Fitting a nanobody to the phosphatase PtpB

How do you grip a surface that is oily in one spot and charged right next door? That is the problem at this site on the low molecular weight protein-tyrosine-phosphatase PtpB. The chain ends in a phenylalanine and a leucine, with an arginine, glutamates and tyrosines nearby. A binder has to cover the greasy groups without leaving the charges stranded away from water.

The target sequence: MKIIFVCTGNTCRSPIAESIAKKLMPQHEIMSRGLFAMDSQPLSVYAAQILKEENFTSPTHAQQLRKVDLDADLILTMTADHKQQIQMMYAQPLPVYTLYEYIEQPGEVSDPYGGSYSDYQNIYKELYYLITELQHRIDFL

The starting nanobody: QLQLVESGGGLVQAGGSMRLSCAASRNIGNFLMGWHRQAPGKQRELVAKIGRIIITYADSVKGRFTISRDNTKNTVYLQMNSLKVEDTAVYYCAALDDDTHEKYWGQGTQVTVSS

Folding the sequences together gives this model.
Amino acid sequence: MKIIFVCTGNTCRSPIAESIAKKLMPQHEIMSRGLFAMDSQPLSVYAAQILKEENFTSPTHAQQLRKVDLDADLILTMTADHKQQIQMMYAQPLPVYTLYEYIEQPGEVSDPYGGSYSDYQNIYKELYYLITELQHRIDFL
Amino acid sequence: QLQLVESGGGLVQAGGSMRLSCAASRNIGNFLMGWHRQAPGKQRELVAKIGRIIITYADSVKGRFTISRDNTKNTVYLQMNSLKVEDTAVYYCAALDDDTHEKYWGQGTQVTVSS
């Protein structure tokens, strides 16, 4: 499957999700994008540090979500607002869900921007849990 | 711990309809339920899966097959319409426990579509 994780800037939440998903589900085509990203902007310092410390291969810079990306089998957003913005930006039905919605649990993945390193560690742990649950549902046989 | 028993398979002409049932030995409310099939000489493939809210279909069956569940009867259904010869396979009920991630399989039911 082709799976795209989406957050606002593609510098923290979605690159972390991509990095975890590539490791847990190497048989799938995994990528991440931002709704309002500046191409070539590097990952946030704390996100890059966490991925290095946990021994993940990660993207090196942000990429904007574009129309060419909409052929994905699944588009997984961090928040309901991200999902709604994608649905409003493009006049076609899309396989877009929040990550929590797709695993059928309540919640959203908060933006750690302006927080401590510990806040970023908590986002990493949350995303690891969510991607593990995602794997079980996608690889259901 | 969980037993799954399929029924409703058999012989049907192309263009016809058939409904499969999967009876579970206990409550399935916390399970992701699904149907898989295996045609002769092919690998087992997903047909449809159903959680509490989200339903997924294989592209080959979209618009022709409908999965549903009745948790009060611990039963999952597969309504198959507009059947094609290529739908001929053994159909397996499957369950994934959302809590333990343990997987359970039924014994399968044969579906044969004749031209």
């Amino acid at each position: 499957m082709k799976i795209i994780f989406v957050c606002t800037g593609n510098t923290c939440r979605s690159p972390i999700a991509e990095s975890i998903a590539k490791k847990l589900m190497p048989q799938h085509e995994i990528m991440s994008r931002g709704l309002f990203a500046m191409d070539s902007q590097p990952l946030s310092v704390y996100a890059a540090q966490i991925l290095k410390e946990e021994n993940f291969t990660s993207p090196t810079h942000a990429q904007q979500l574009r129309k060419v990306d909409l052929d994905a089998d699944l588009i997984l957003t961090m928040t309901a607002d991200h999902k709604q913005q994608i649905q409003m930006m493009y006049a076609q039905p899309l396989p877009v869900y929040t990550l929590y919605e797709y695993i059928e649990q309540p919640g959203e993945v908060s933006d750690p921007y302006g927080g401590s390193y510990s806040d970023y560690q908590n986002i990493y742990k949350e995303l690891y849990y969510l991607i593990t649950e995602l794997q079980h549902r996608i690889d259901f046989l | 711990q969980l037993q799954l028993v399929e029924s409703g398979g058999g012989l049907v002409q192309a263009g016809g309809s058939m409904r499969l049932s999967c009876a579970a030995s206990r409550n399935i409310g916390n399970f992701l339920m699904g149907w898989h099939r295996q045609a002769p000489g092919k690998q087992r493939e997903l047909v449809a899966k159903i959680g509490r809210i989200i339903i997924t279909y294989a592209d080959s069956v979209k618009g022709r097959f409908t999965i549903s569940r009745d948790n009060t009867k611990n039963t999952v259904y597969l309504q198959m319409n507009s059947l094609k010869v290529e739908d001929t396979a053994v159909y397996y009920c499957a369950a994934l426990d959302d809590d333990t991630h343990e997987k359970y399989w039924g014994q399968g039911t044969q579906v044969t579509v004749s031209s």

Every structure and binding change here comes from a computer prediction of the interface, with nothing measured. Residues are numbered sequentially along each chain, not by an antibody scheme. Each step mutates the incumbent, the best design so far, beginning with the starting nanobody.

In the binder's CDR3 loop, D99 has no steady partner, H101 hydrogen-bonds to target E133 and H136, and K103 grazes target D139. Does D99->E + H101->Y + K103->D damage the interface? Yes, predicted binding suffers, and the mutations are dropped. Y101 touches both of the histidine's partners but loses the bond to H136, while E99 makes no steady contact and D103 only brushes target F140. The lost bond may matter, but this step cannot separate the three mutations.

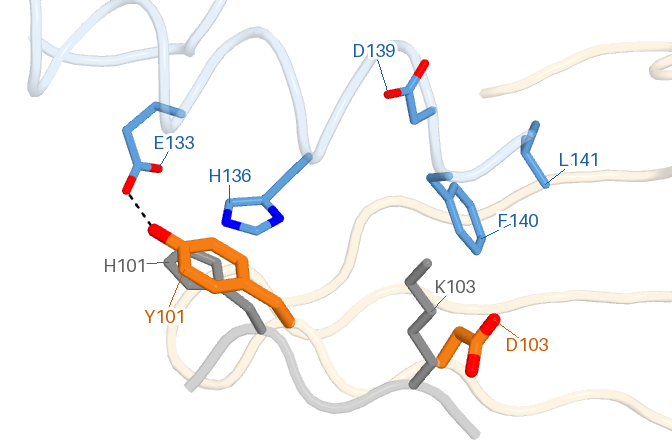
H101->Y and K103->D near target E133, H136, D139 and F140, with old side chains in gray, new ones in orange and target residues in blue. Dashes in these pictures mark polar contacts in a single prediction; a bond that most other predictions lack is treated as absent in the text.

Binder A95, also in CDR3, only skims target F140. Does A95->I make the binder stickier? No, it is predicted to be far less sticky, and alanine stays. No reliable bound arrangement emerges. Since binder A94 and L96 both rest on F140, a bulky branched residue between them may distort that stretch.

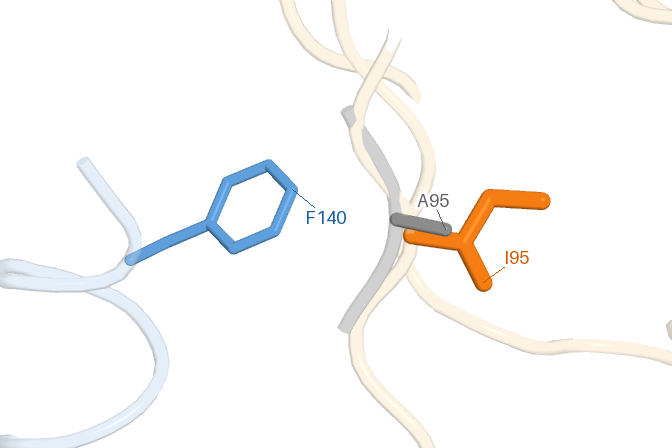
A95->I beside target F140.

In CDR2, binder I53 hydrogen-bonds through its backbone to target E104. Is I53->V worth synthesizing for tighter binding? Probably not; predicted binding looks unchanged, so the incumbent stands. Valine keeps the same bond, which likely depends little on the side chain.

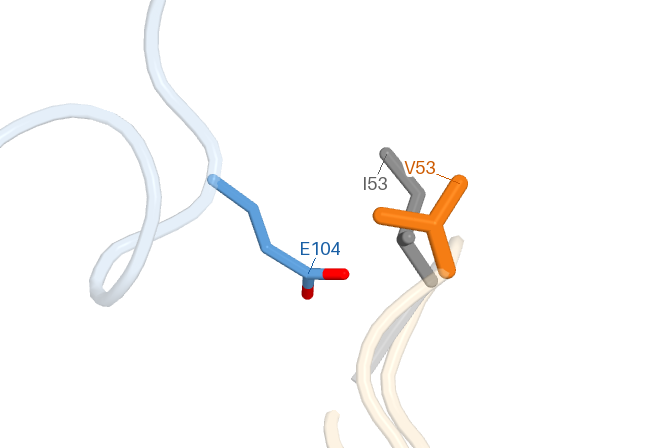
I53->V beside target E104.

Binder R52 lies against target E104 and hydrogen-bonds with it, A95 skims target F140, and H101 bonds to target E133 and H136. Does R52->K + A95->Y + H101->S harm the interface? Yes, computed binding suffers badly, and the set is rejected. The complex is too uncertain to read contacts from. Enlarging A95 is again a suspect, though either of the other mutations could contribute.

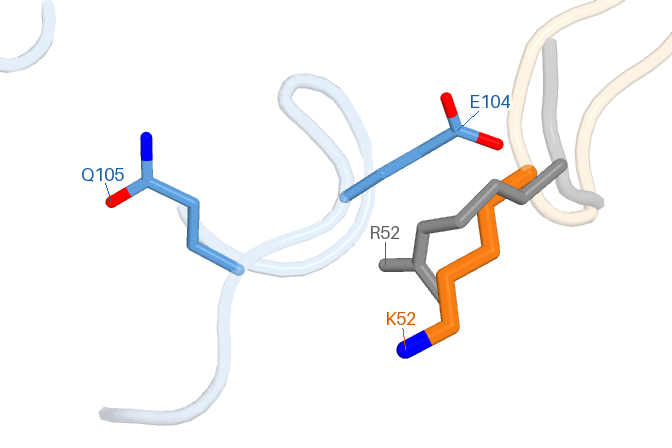
R52->K near target E104 and Q105.

Binder I54, in CDR2, nestles among target Y97, E101, Y102 and E104, with a backbone bond to E104. Does I54->Q make the binder stickier? No, it comes out less sticky in the prediction and is discarded. Glutamine keeps the backbone bond and adds a bond to the main chain of target E101, but it no longer leans on Y97. The new polar contact apparently does not repay the lost hydrophobic cover.

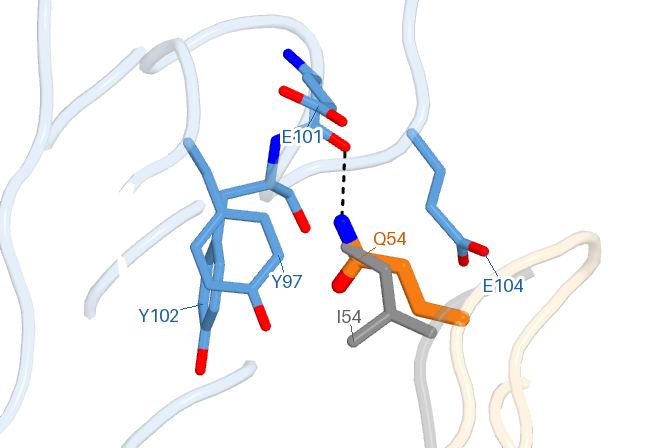
I54->Q among target Y97, E101, Y102 and E104.

Binder K49, in CDR2, donates a hydrogen bond to the backbone of target R137. Is K49->W worth making for a tighter grip? Probably not; modelled binding is about the same, and lysine remains. Tryptophan gives up the bond and settles against target F140 and L141, while binder framework residue H36 loses touch with L141. The gains and losses plausibly cancel.

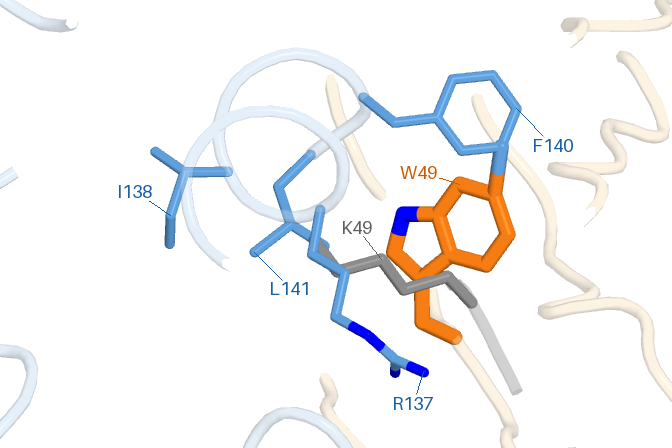
K49->W near target R137, F140 and L141.

Binder L32, in CDR1, rests on target R137 and F140, while R52 holds target E104 and I54 sits against target Y97 and Y102. Does L32->R + R52->I + I54->L damage the interface? Yes, binding is expected to suffer, so the incumbent stays. R32 forms a salt bridge with E104 and bonds to the backbone of target L141, but it also approaches the positive R137. I52 retains only its backbone bond, and L54 still touches both tyrosines. Charge repulsion or the loss of the R52 side chain could be the cost, but neither is isolated here.

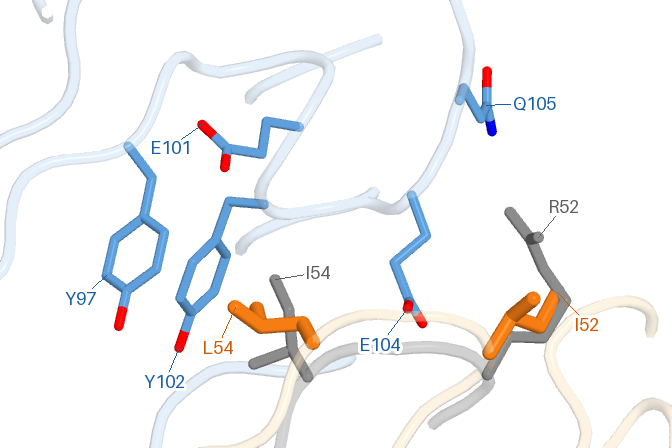
I54->L and R52->I near target Y97, E101, Y102 and E104.

Binder I54 offers a compact hydrocarbon surface to target Y97 and Y102. Does I54->Y make the binder stickier? No, the prediction is far less sticky, and isoleucine is kept. The tyrosine hydrogen-bonds to target E101 and still meets Y97, but loses Y102. A long, flat ring may simply be unable to fit against both target tyrosines.

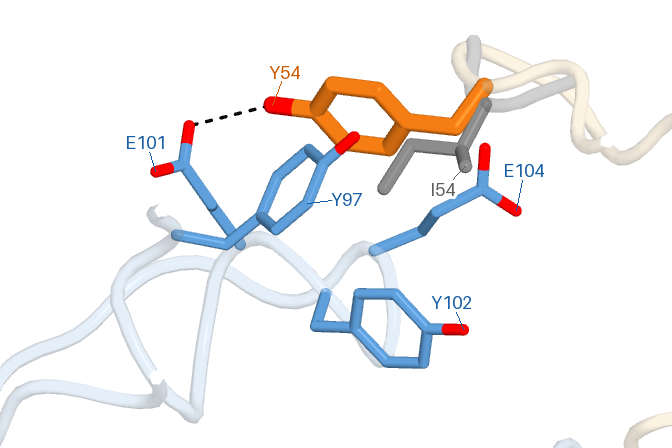
I54->Y among target Y97, E101, Y102 and E104.

Binder G51, in CDR2, makes only glancing contact with target E104. Is G51->H worth synthesizing? No, it is predicted to bind worse and is left behind. Histidine touches and hydrogen-bonds to E104, and binder R52 gains a salt bridge to the same glutamate, so the contacts do not explain the result. The loop may need glycine's small size or backbone freedom.

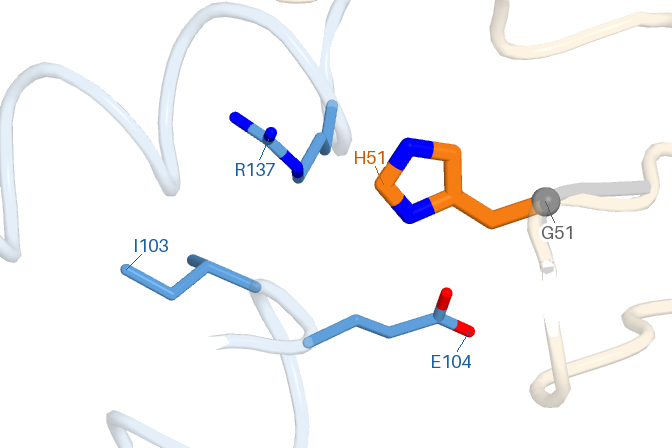
G51->H near target I103, E104 and R137.

Does I54->T, which shortens the binder side chain lying against target Y97, E101, Y102 and E104, hurt the interface? Yes, modelled binding falls sharply, and the incumbent holds. Threonine adds a hydrogen bond to E104 but stays snug only against Y97. Taken with glutamine and tyrosine, this suggests that nonpolar contact with both target rings matters more here than an extra hydrogen bond.

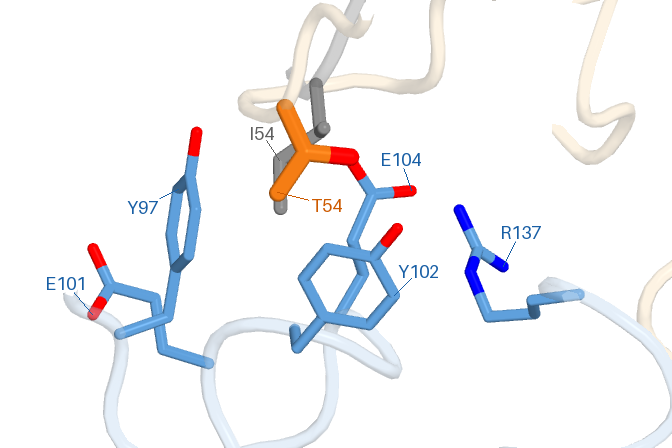
I54->T among target Y97, E101, Y102 and E104.

Binder H101 links target E133 and H136 through hydrogen bonds. Does H101->Y alone make the binder stickier? No, it is computed to be less sticky, and histidine stays. Tyrosine lies against both residues but bonds only to E133. Histidine's ring nitrogens are probably spaced to serve both partners in a way that tyrosine's distant hydroxyl cannot match.

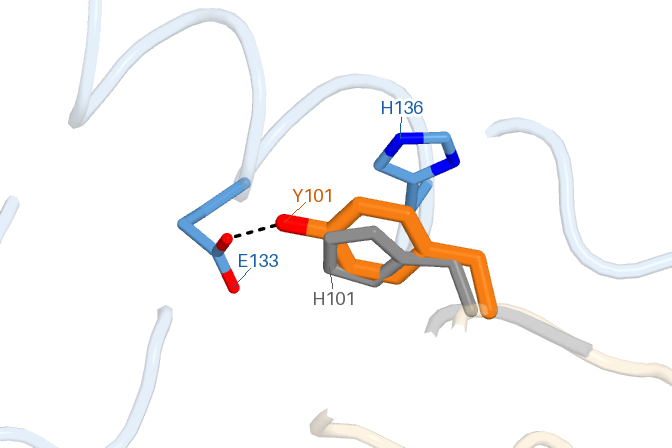
H101->Y beside target E133 and H136.

Binder R52 engages target E104 with both its backbone and its side chain. Is R52->L worth making for tighter binding? Probably not; predicted binding hardly moves, and the incumbent keeps arginine. Leucine preserves only the backbone bond, which suggests that the main chain does most of the work here, as at binder position 53.

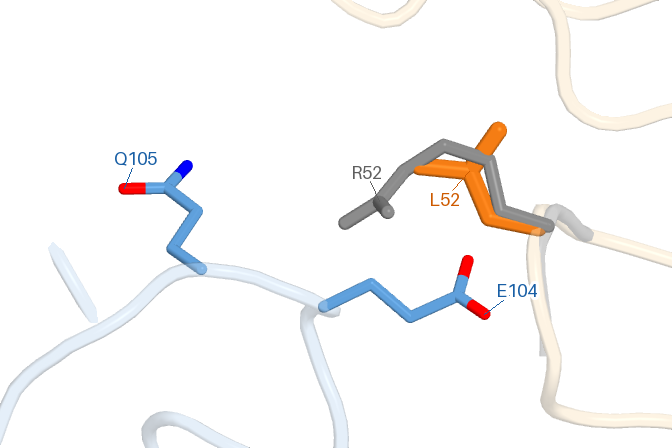
R52->L near target E104 and Q105.

Binder L32 touches target R137 and F140, I54 contacts target Y97 and Y102, and T56 in CDR2 just reaches Y102. Does L32->R + I54->L + T56->D damage the interface? No, predicted binding benefits, and this variant becomes the incumbent. R32 forms a salt bridge with target E104 and bonds to the backbones of target Y102 and L141, despite the nearby R137. L54 keeps both tyrosines, D56 only grazes Y97, and binder K49 moves its hydrogen bonding from R137 to Y102 and L141.

Arginine's long reach likely helps tie the target's loop to its chain end. Yet R32 and L54 also appear in the earlier losing combination, which has I52 and T56, so their context evidently matters. The slight contact made by D56 does not explain the difference.

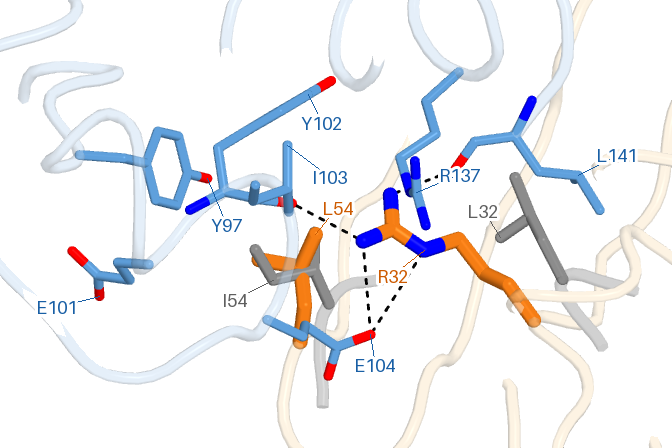
I54->L and L32->R near target Y97, Y102, E104, R137 and L141.

Binder R32 now spans target Y102, E104 and L141, I53 bonds to E104 through its backbone, and H101 holds target E133 and H136. Does R32->L + I53->K + H101->Y make the binder stickier? No, it is predicted to be far less sticky, and none of the three is kept. The binder shifts on the target. L32 returns to target R137 and F140 without the salt bridge, K53 keeps the backbone bond, and Y101 again loses the bond to H136. Weakening separate polar anchors at once may account for the large drop.

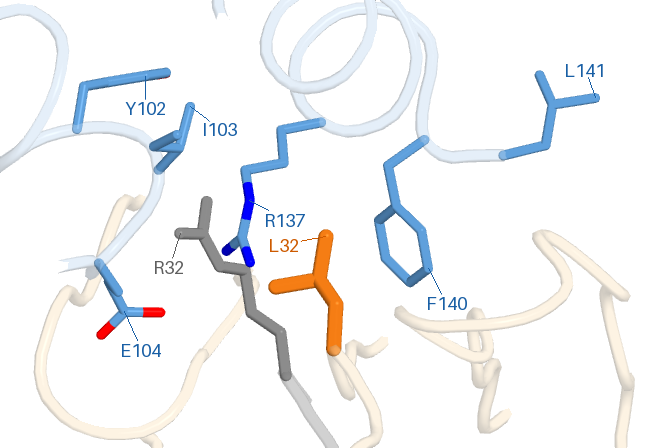
R32->L near target Y102, E104, R137, F140 and L141.

Is R32->L by itself worth synthesizing, replacing the binder arginine that bonds to target Y102, E104 and L141? No, it is expected to bind worse, so arginine stays. Leucine rests against target R137 and F140 but can make none of those polar links, and binder K49 also loses its bond to L141. This isolates a contribution from R32, whose salt bridge and hydrogen bonds seem to outweigh repulsion from R137 in this background.

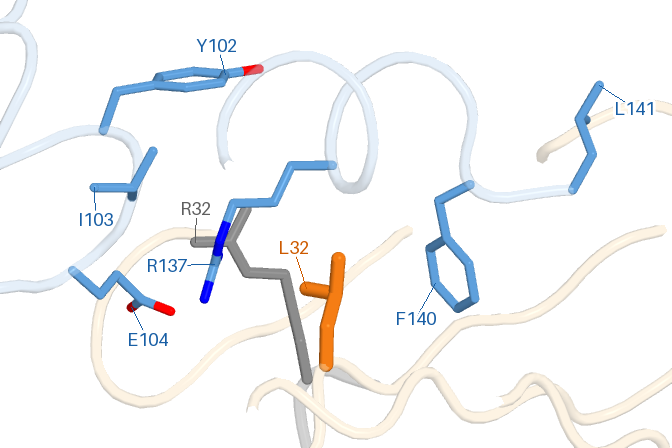
R32->L among target Y102, I103, E104, R137, F140 and L141.

In the incumbent, binder K49 hydrogen-bonds to target Y102 and the backbone of target L141, and lies along that leucine. Does K49->F damage the interface? No, computed binding improves, and the mutation joins the incumbent. Phenylalanine gives up the bonds and presses against L141, as binder framework residue L46 now does too, while binder R32 trades L141 for target F140. A nonpolar wall probably suits the terminal leucine. Tryptophan's neutral result could reflect its greater bulk or the different background, which lacks R32.

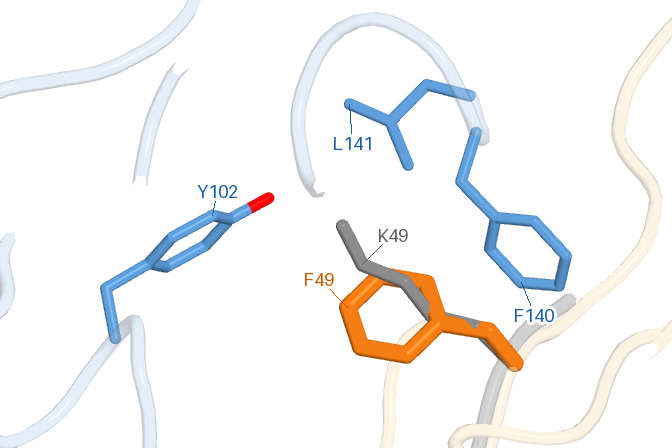
K49->F near target Y102, F140 and L141.

Binder F49 sits against target L141. Does F49->S make the binder stickier? No, it is modelled as less sticky, and phenylalanine is retained. Serine scarcely reaches target F140 and L141, and binder R32 loses its bond to the backbone of target Y102. The ring likely covers the leucine and may also help position the arginine.

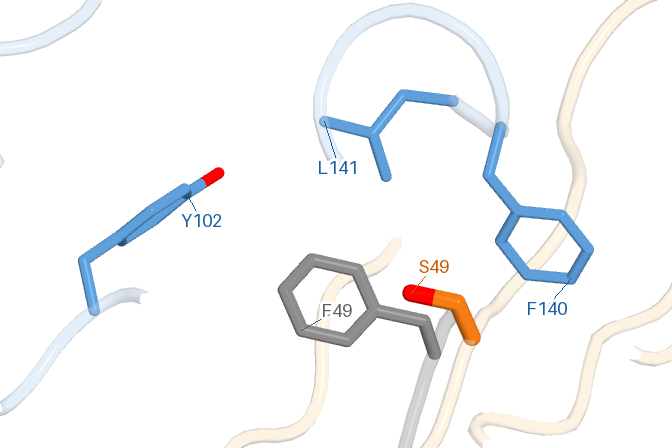
F49->S near target Y102, F140 and L141.

The best design overall carries L32->R + K49->F + I54->L + T56->D. It is predicted to bind far better than the starting nanobody, and its interface is modelled with confidence.

Its sequence: QLQLVESGGGLVQAGGSMRLSCAASRNIGNFRMGWHRQAPGKQRELVAFIGRILIDYADSVKGRFTISRDNTKNTVYLQMNSLKVEDTAVYYCAALDDDTHEKYWGQGTQVTVSS

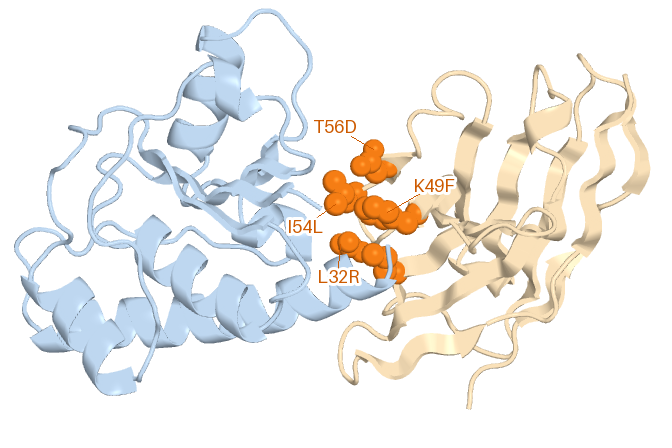
The final complex, with the target in pale blue, the binder in pale orange and the side chains that differ from the start as orange spheres.

So what does PtpB want from a binder? The predictions favor hydrophobic cover for the end of its chain, with polar anchors around it. Binder F49 and L46 cover target L141, while binder A94 and L96 meet target F140 and binder H36 bonds to that residue's backbone. Arginine at binder position 32 reaches target E104 and the backbone of Y102, and histidine at binder position 101 bonds to target E133 and H136. Binder D98 pairs with target R137, although no step tests it.

Along CDR2, binder positions 52 to 54 hold target E104 through the main chain, and the side chains at 52 and 53 tolerate the single swaps tried. At 54 the predictions favor an aliphatic residue, isoleucine or leucine, that touches both target Y97 and Y102. The separate merits of binder L54 and D56 remain unknown. On the binder, the predictions argue against bulk at G51 or A95, tyrosine at 101, a small polar residue at 49, and trading the hydrophobic fit at 54 for another hydrogen bond.